The site on this L,D-transpeptidase posed a problem of mixed chemistry. It consisted mostly of strands, where hydrophobic side chains lay among charged ones and backbone groups were open to hydrogen bonding. A nanobody had to cover the greasy parts without leaving the polar ones short of partners. All structures and outcomes below came from computation, and none was measured in an experiment.

Target sequence: MSRVVIQLSKAQLRIEKEDGTSLVFPVGVGRPDSPTRTGTFEIIGKETGVKRSAGTRTIYISMYGKICGIFGTAQARAVGRPTTRGCIAMLNKDIEVIYDMVDVGDMVEIIP

Starting nanobody: EVQLVESGGGLVQAGGSLRLSCVASGIAVSTSNLAWYRQPPGNERDWVATIVGTATLYADSVKGRFTVSRDNAKNTLYLQMNSLEPEDTATYYCWDLRSKIWGQGTLVTVSS

Predicted starting complex, target first:
């Protein structure tokens, strides 16, 4: 079971396997006028062939009764900074790596 | 301890319908977060649908055609599959988000 931590202040996602290995990726986080909520949230869905034109993967999470996600993007400017309306953006190549490391029911921790 | 048993699979023509059942023991379906996955022949398991509390979420490929429901009296999760297509051919599994337990699966074959 992999542990996922998103640190908003660094605009980074860290994923740790039980064997102690970890990976760090830049992410797009919510803009100041539409911030990403902090807390621990459950993954409730995941799929390929996402609706956004350039996104290759989506991981859905439940955030206080609203559905948000970690979604793929082809735009390098979309990650590493507060660019979204609250969901989390990852480069397609990066989300493709973590997609295979998580399951529905895993938890995502979002911290400041 | 937690056991999930899927049933209701079979051979059906394109355009047809099937209802799958997942009978649970060791957990109460009424208060459990549960999902359906499917594994097409020779491919990885794909997420299909999740029920969390009263909310349901569906993969794009099945939205509008599949419906998840609970029968609390029978401690059973259902997947109603309508307008079946050949690409829906797969072994279907139910999944308990908390315990991370799979059922043994039920095969659905959709012929053209």
């Amino acid at each position: 079971m992999s542990r996922v931590v998103i640190q908003l202040s660094k605009a980074q996602l860290r994923i740790e396997k039980e064997d102690g290995t970890s990976l760090v990726f830049p992410v797009g986080v919510g803009r100041p006028d539409s911030p990403t909520r902090t807390g621990t949230f459950e993954i409730i869905g995941k799929e390929t062939g996402v609706k956004r034109s350039a996104g290759t993967r989506t991981i859905y999470i439940s955030m206080y009764g609203k559905i948000c996600g970690i979604f793929g993007t082809a735009q390098a400017r979309a990650v590493g900074r507060p660019t979204t309306r609250g969901c989390i953006a990852m480069l397609n190549k990066d989300i493709e790596v973590i997609y295979d490391m998580v399951d529905v029911g895993d938890m995502v921790e979002i911290i400041p | 301890e937690v056991q999930l048993v899927e049933s209701g699979g079979g051979l059906v023509q394109a355009g047809g319908s099937l209802r799958l059942s997942c009978v649970a023991s060791g957990i109460a379906v009424s208060t459990s977060n549960l999902a359906w996955y499917r594994q097409p022949p020779g491919n990885e398991r794909d997420w299909v649908a999740t029920i969390v509390g009263t909310a349901t979420l569906y993969a794009d490929s099945v939205k509008g055609r599949f419906t998840v429901s609970r029968d609390n009296a029978k401690n059973t999760l259902y997947l109603q599959m309508n307008s079946l297509e050949p690409e829906d051919t797969a072994t279907y599994y139910c999944w308990d988000l908390r315990s991370k337990i799979w059922g043994q699966g039920t095969l659905v074959t959709v012929s053209s």

Residues are numbered sequentially along each chain, not by an antibody scheme. Every replacement was in the nanobody, and each trial was compared with the parent sequence, the best design up to that point.

## Trial 1

T50V/L57F/A59Y changed CDR2. T50 had packed against target I44 and hydrogen-bonded to its backbone, L57 had rested on target I44, Y60 and I67, and A59 had grazed target E47. The variant ranked much lower, with no reliable binding pose. Valine keeps threonine's shape but lacks its hydroxyl, a possible cause, although either new ring could also have crowded the interface.

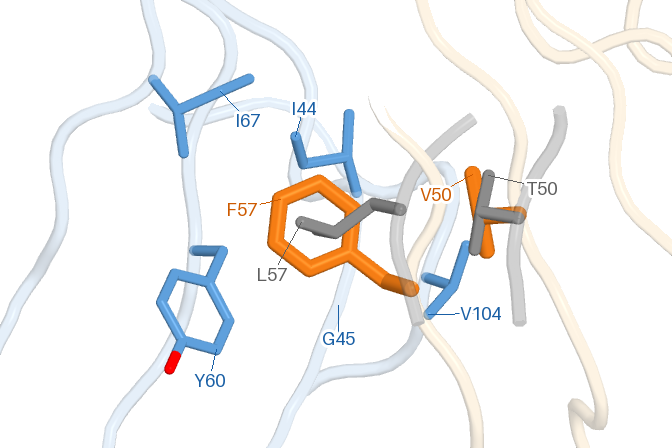
L57F and T50V near target I44, Y60 and I67, with old side chains gray, new ones orange and target residues blue. Each close-up shows one of several predicted models, with close polar atoms joined by dashes; the text follows the consensus of the predictions, so the two can differ.

## Trial 2

A35Y/T50V/W95F involved A35 in CDR1, which had no lasting target contact, T50 on target I44, and W95 in CDR3, which hydrogen-bonded to the backbone of target V104. Predicted binding was sharply reduced, and no trustworthy complex emerged. Phenylalanine lacks tryptophan's ring NH, so backbone hydrogen bonds may have been sacrificed at both 50 and 95.

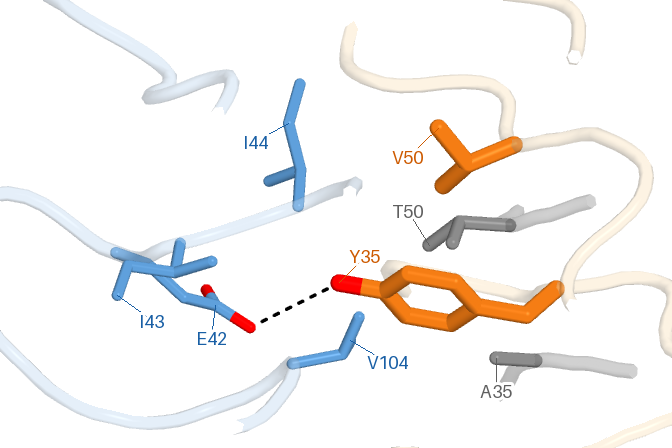
A35Y and T50V with target E42, I43, I44 and V104.

## Trial 3

T50D/L57P/L97M altered both residues packed on target I44, along with CDR3's L97, which lay against target E42, V104 and G105. This design fell far down the ranking and could not be placed with confidence. A charge beside isoleucine and a backbone-restricting proline were both plausible liabilities; methionine's effect could not be separated.

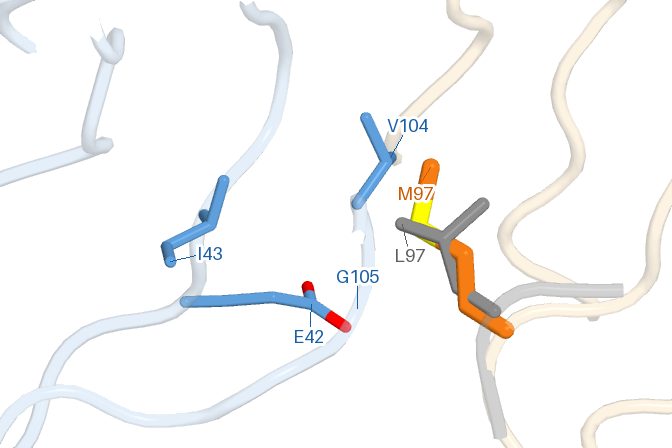
L97M overlaid on the parent's pose, near target E42, V104 and G105.

## Trial 4

In T31I/A55L/L57V, neither T31 in CDR1 nor A55 in CDR2 had held a steady contact, while L57 had touched target I44, Y60 and I67. Predicted binding improved greatly, and this became the parent sequence. L55 now packed on target I67, the smaller V57 kept leucine's partners, and I31 stayed clear of the target. Added hydrophobic cover on I67 was a likely contributor, though the replacements were not tested singly.

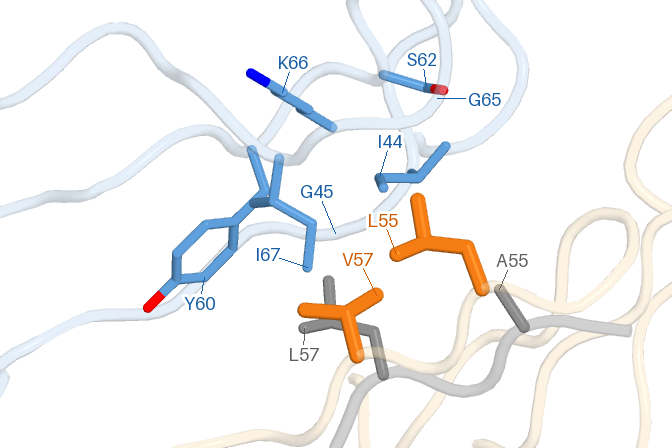
L57V and A55L with target I44, Y60, G65, K66 and I67.

## Trial 5

N33D/L55Q/L97S replaced N33 in CDR1, hydrogen-bonded to target E42, together with L55 on target I67 and L97 on target E42, V104 and G105. It ranked far below the parent sequence. D33 put a negative charge near E42, S97 retained only V104, and the nanobody's framework residues Y37 and W47 lost their packing on V104. Q55 still touched I67 and gained hydrogen bonds to target S62 and the G65 backbone, but repulsion and thinner packing probably outweighed them.

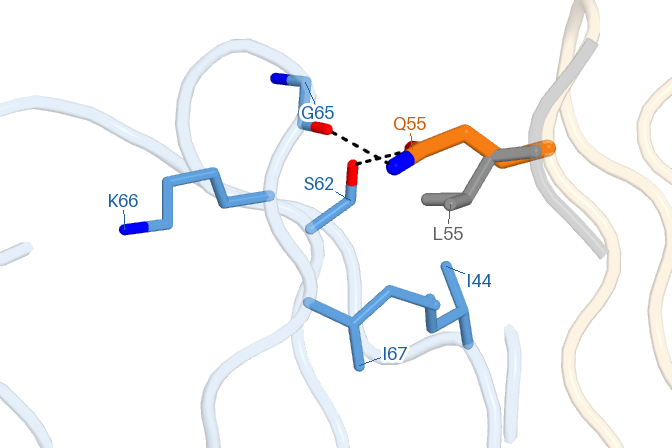
L55Q beside target S62, G65 and I67.

## Trial 6

I31S/T54R/L55A changed I31 and T54, neither in steady contact, and L55, which packed on target I67. A large reduction in predicted binding followed. None of the new side chains engaged the target consistently. Uncovering I67 was the visible loss, though the other replacements may have added to the cost.

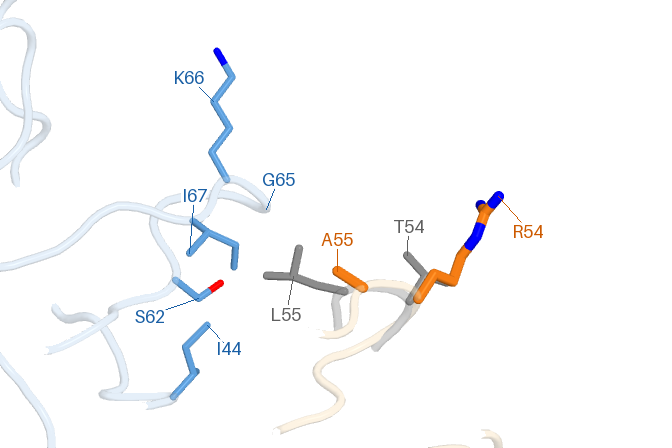
L55A and T54R with target S62, G65, K66 and I67.

## Trial 7

L97Y alone exchanged the leucine lying on target E42, V104 and G105. The design ranked much lower and had no dependable pose. With nothing else changed, position 97 was responsible, perhaps because a rigid phenol ring could not fit where leucine had.

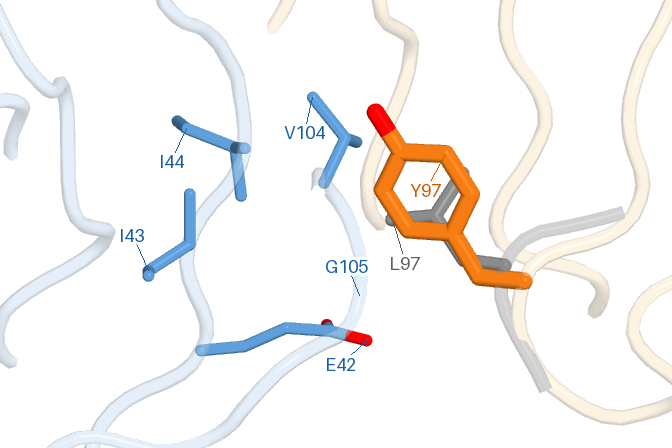
L97Y superimposed on the parent's pose, near target E42, I44, V104 and G105.

## Trial 8

T50Y/L55V/L97K affected T50 on target I44, L55 on target I67, and L97 on target E42, V104 and G105. Predicted binding dropped steeply, leaving the orientation uncertain. Lysine might have paired with a nearby carboxylate, but no such pairing could be established. Bulk at 50, shorter reach at 55 and charge against V104 were all possible causes.

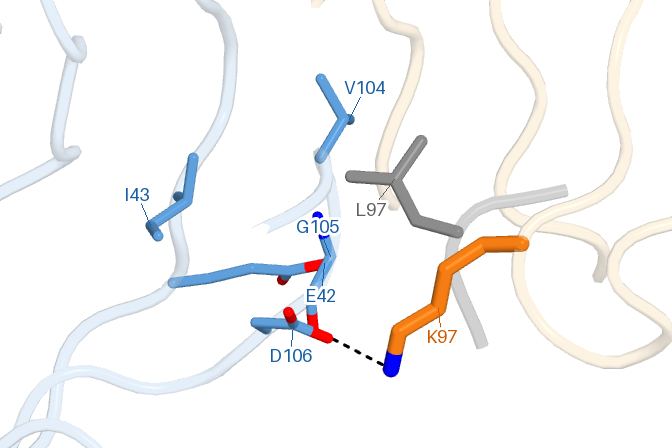
L97K with target E42, V104, G105 and D106.

## Trial 9

T50G/T56H removed the side chain that packed on target I44 and changed CDR2's T56, which only brushed target I67. The pair ranked far lower, without a credible pose. Glycine offers neither a hydroxyl nor a packing surface, suggesting that simply making room at 50 was no help, although H56 may have contributed.

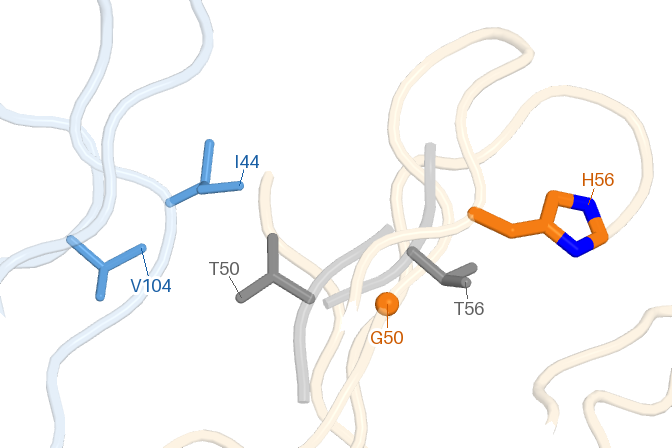
T50G and T56H, shown with target I44 and V104.

## Trial 10

T50W/V52F put aromatic rings at two CDR2 positions that had contacted target I44. Predicted binding was greatly reduced, and no well-defined complex resulted. Both rings are hydrophobic, but they probably demanded more space than the strand allowed, and threonine's hydroxyl was gone too.

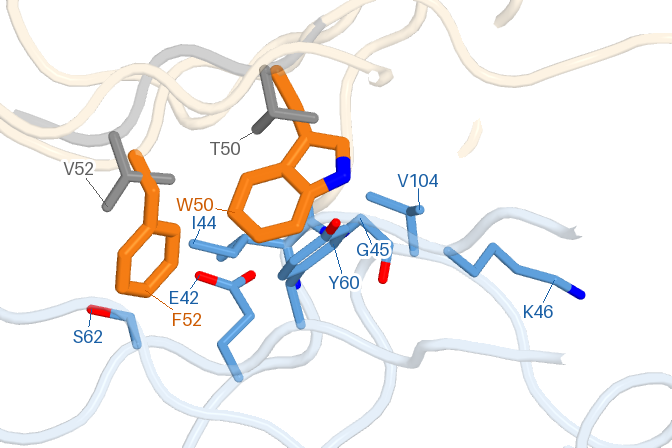
T50W and V52F laid over the parent's pose, near target E42, I44 and Y60.

## Trial 11

L55A/V57I shortened the residue on target I67 and lengthened the one on target I44, Y60 and I67. It ranked lower than the parent sequence. I57 kept valine's partners, whereas A55 made no steady contact. As in trial 6, alanine accompanied a decline, supporting the inference that leucine's reach mattered.

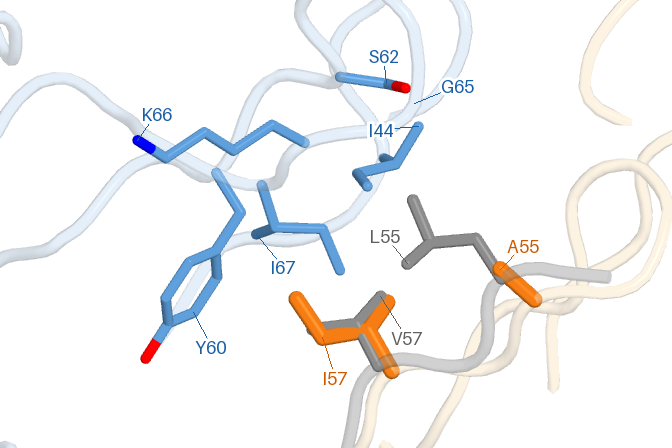
V57I and L55A with target I44, Y60 and I67.

## Trial 12

T50M/V57L/A59N replaced T50 on target I44, V57 on target I44, Y60 and I67, and A59 at the fringe of target E47. The ranking was much lower, and the pose was unresolved. Leucine at 57 had been compatible with the starting complex, so suspicion fell more on N59 or on methionine, which cannot reproduce threonine's hydroxyl bond.

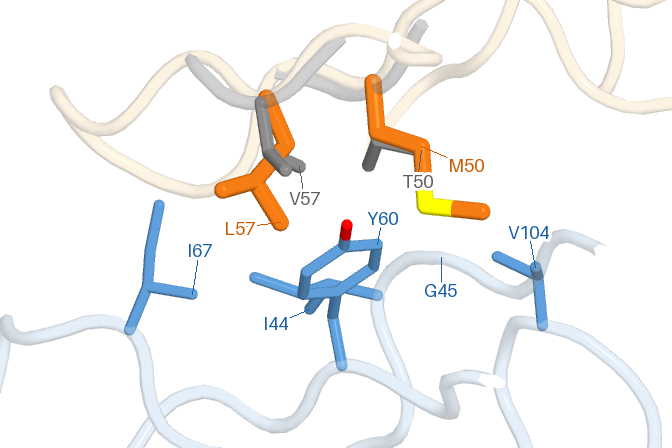
V57L and T50M overlaid on the parent's pose, with target I44, Y60 and I67.

## Trial 13

N33Q/T50H changed the residues hydrogen-bonded to target E42 and the target I44 backbone. Predicted binding fell markedly, with no convincing placement. Both new side chains can form hydrogen bonds, but both are longer, so polarity without the matching geometry was apparently insufficient.

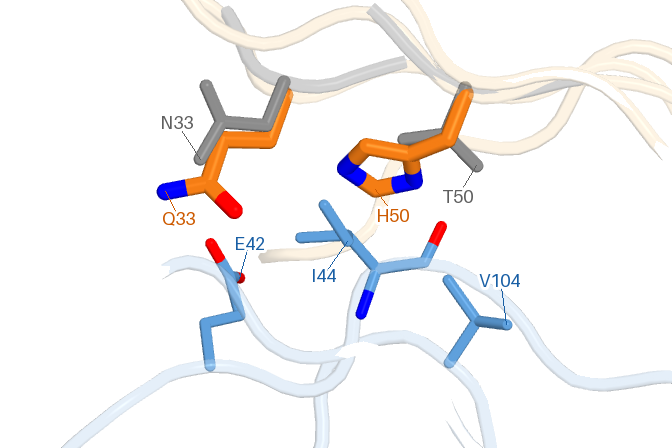
N33Q and T50H superimposed on the parent's pose, near target E42 and I44.

## Trial 14

S99R replaced a CDR3 serine that had no regular contact with the target. The variant ranked higher and was carried forward. R99 made no steady contact either, and the nanobody's D60 lost its packing on target K51. The contacts did not explain the gain; longer-range attraction to acidic target residues was only a possibility.

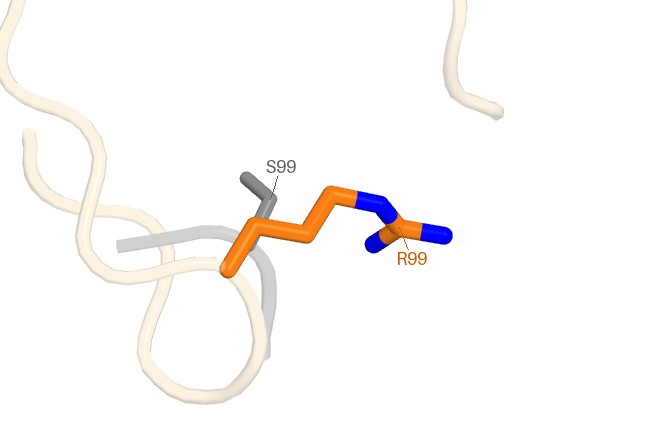
S99R, with no target residue close enough to be drawn.

## Trial 15

V52A/Y58H changed CDR2's V52, by now only skimming target E42 and I44, and Y58, which had no persistent contact. Predicted binding improved, making this the parent sequence. A52 lightly touched I44 and H58 grazed target E47, while the unchanged L55 gained packing on target G65 and K66. The smaller side chains may have let CDR2 settle closer, but neither could be credited alone.

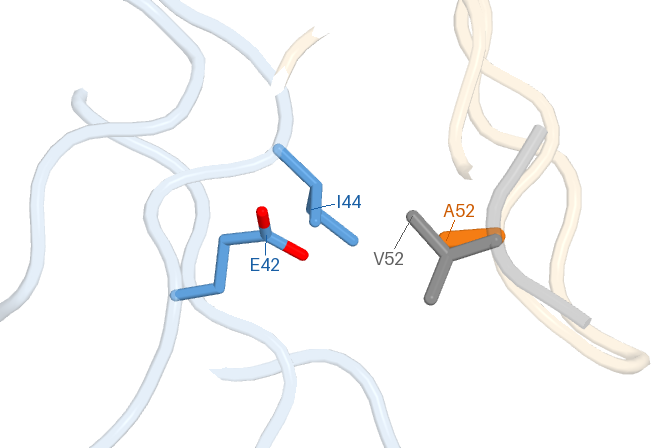
V52A beside target E42 and I44.

## Trial 16

A59L/L97V enlarged A59, at the edge of target E47, and shortened L97, which now covered target E42, I44, V104 and G105. The design ranked below its parent. L59 packed on E47, but V97 kept only V104, and the nanobody's W95 lost its hydrogen bond to the V104 backbone. The added contact probably failed to offset a looser CDR3.

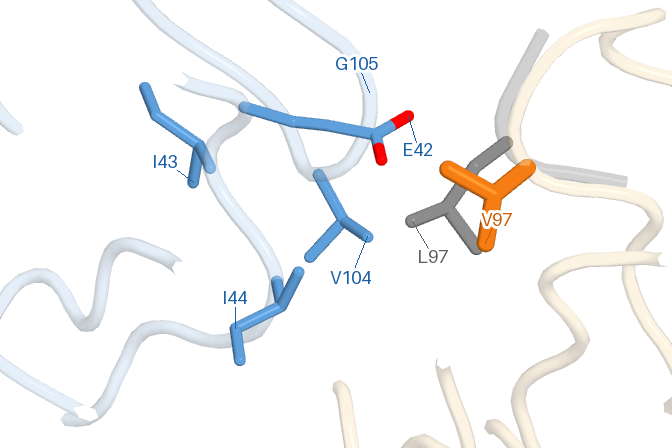
L97V with target E42, I44, V104 and G105.

## Trial 17

L97F put a phenyl ring in place of the leucine on target E42, I44, V104 and G105. Predicted binding was strongly reduced. F97 kept those partners and the nanobody's Y37 gained a hydrogen bond to target D103, yet W95 again lost its backbone bond. Together with L97Y, this suggested that an aromatic ring here disturbed the fit of its neighbors.

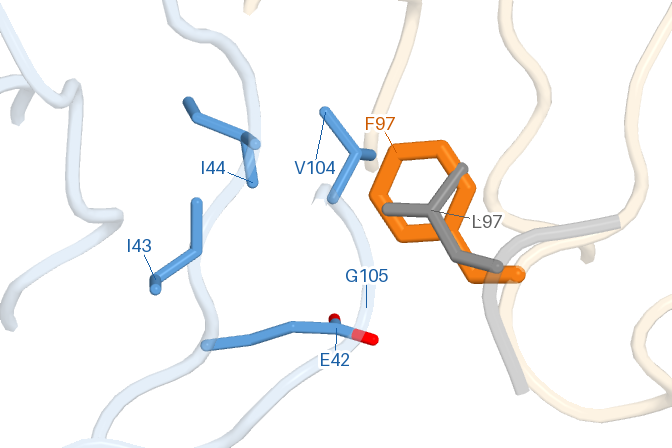
L97F against target E42, I44, V104 and G105.

## Trial 18

N33L exchanged the amide hydrogen-bonded to target E42 for a hydrocarbon of similar size. It ranked far lower. L33 hardly reached E42, which formed a salt bridge with the nanobody's R98 instead. W47 lost its packing on target V104, L55 slipped off target K66, and W95 lost its backbone bond. Asparagine's hydrogen bond seemed to have helped align the wider interface.

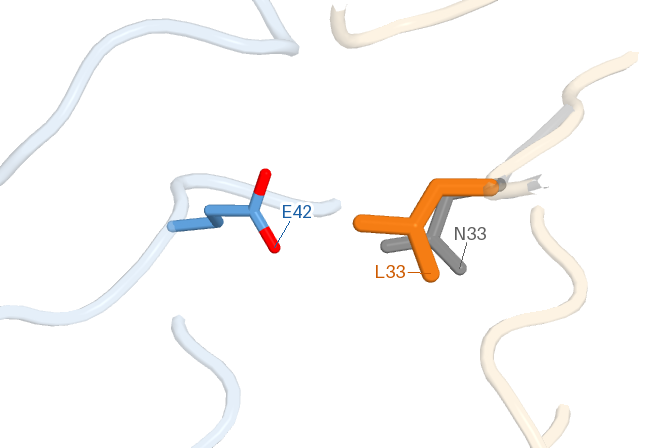
N33L beside target E42.

## What the predictions favored

The best design came from trial 15 and carried T31I/V52A/A55L/L57V/Y58H/S99R. It ranked far above the start, with a confidently modelled interface.

Final nanobody: EVQLVESGGGLVQAGGSLRLSCVASGIAVSISNLAWYRQPPGNERDWVATIAGTLTVHADSVKGRFTVSRDNAKNTLYLQMNSLEPEDTATYYCWDLRRKIWGQGTLVTVSS

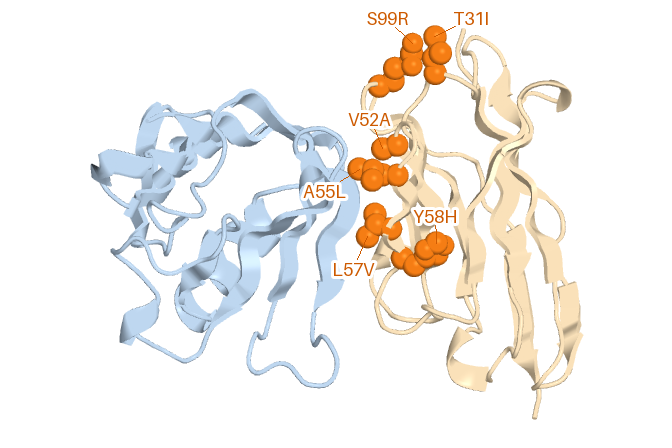
The final complex, with the target pale blue, the nanobody pale orange and side chains that differ from the start as orange spheres.

The predictions favored precisely placed hydrogen bonds: N33 to target E42, T50 to the target I44 backbone, and W95 to the target V104 backbone. Every variant that changed T50 lost a reliable pose, although each also carried other replacements.

Around these, they favored medium aliphatic side chains: leucine at 55 over target G65, K66 and I67, valine at 57 on target I44, Y60 and I67, and leucine at 97 across target E42, I44, V104 and G105. Framework Y37 and W47 supplied aromatic packing on V104, with W47 also covering target G45 through E47 and Y60. At the rim, the nanobody's D60 hydrogen-bonded to target E47 and K51, and K100 paired with target D106. These framework and rim residues were never varied.

The changes to avoid, by these predictions, were an acidic or hydrophobic residue at 33, giving up threonine at 50, alanine at 55, and aromatic or shorter side chains at 97.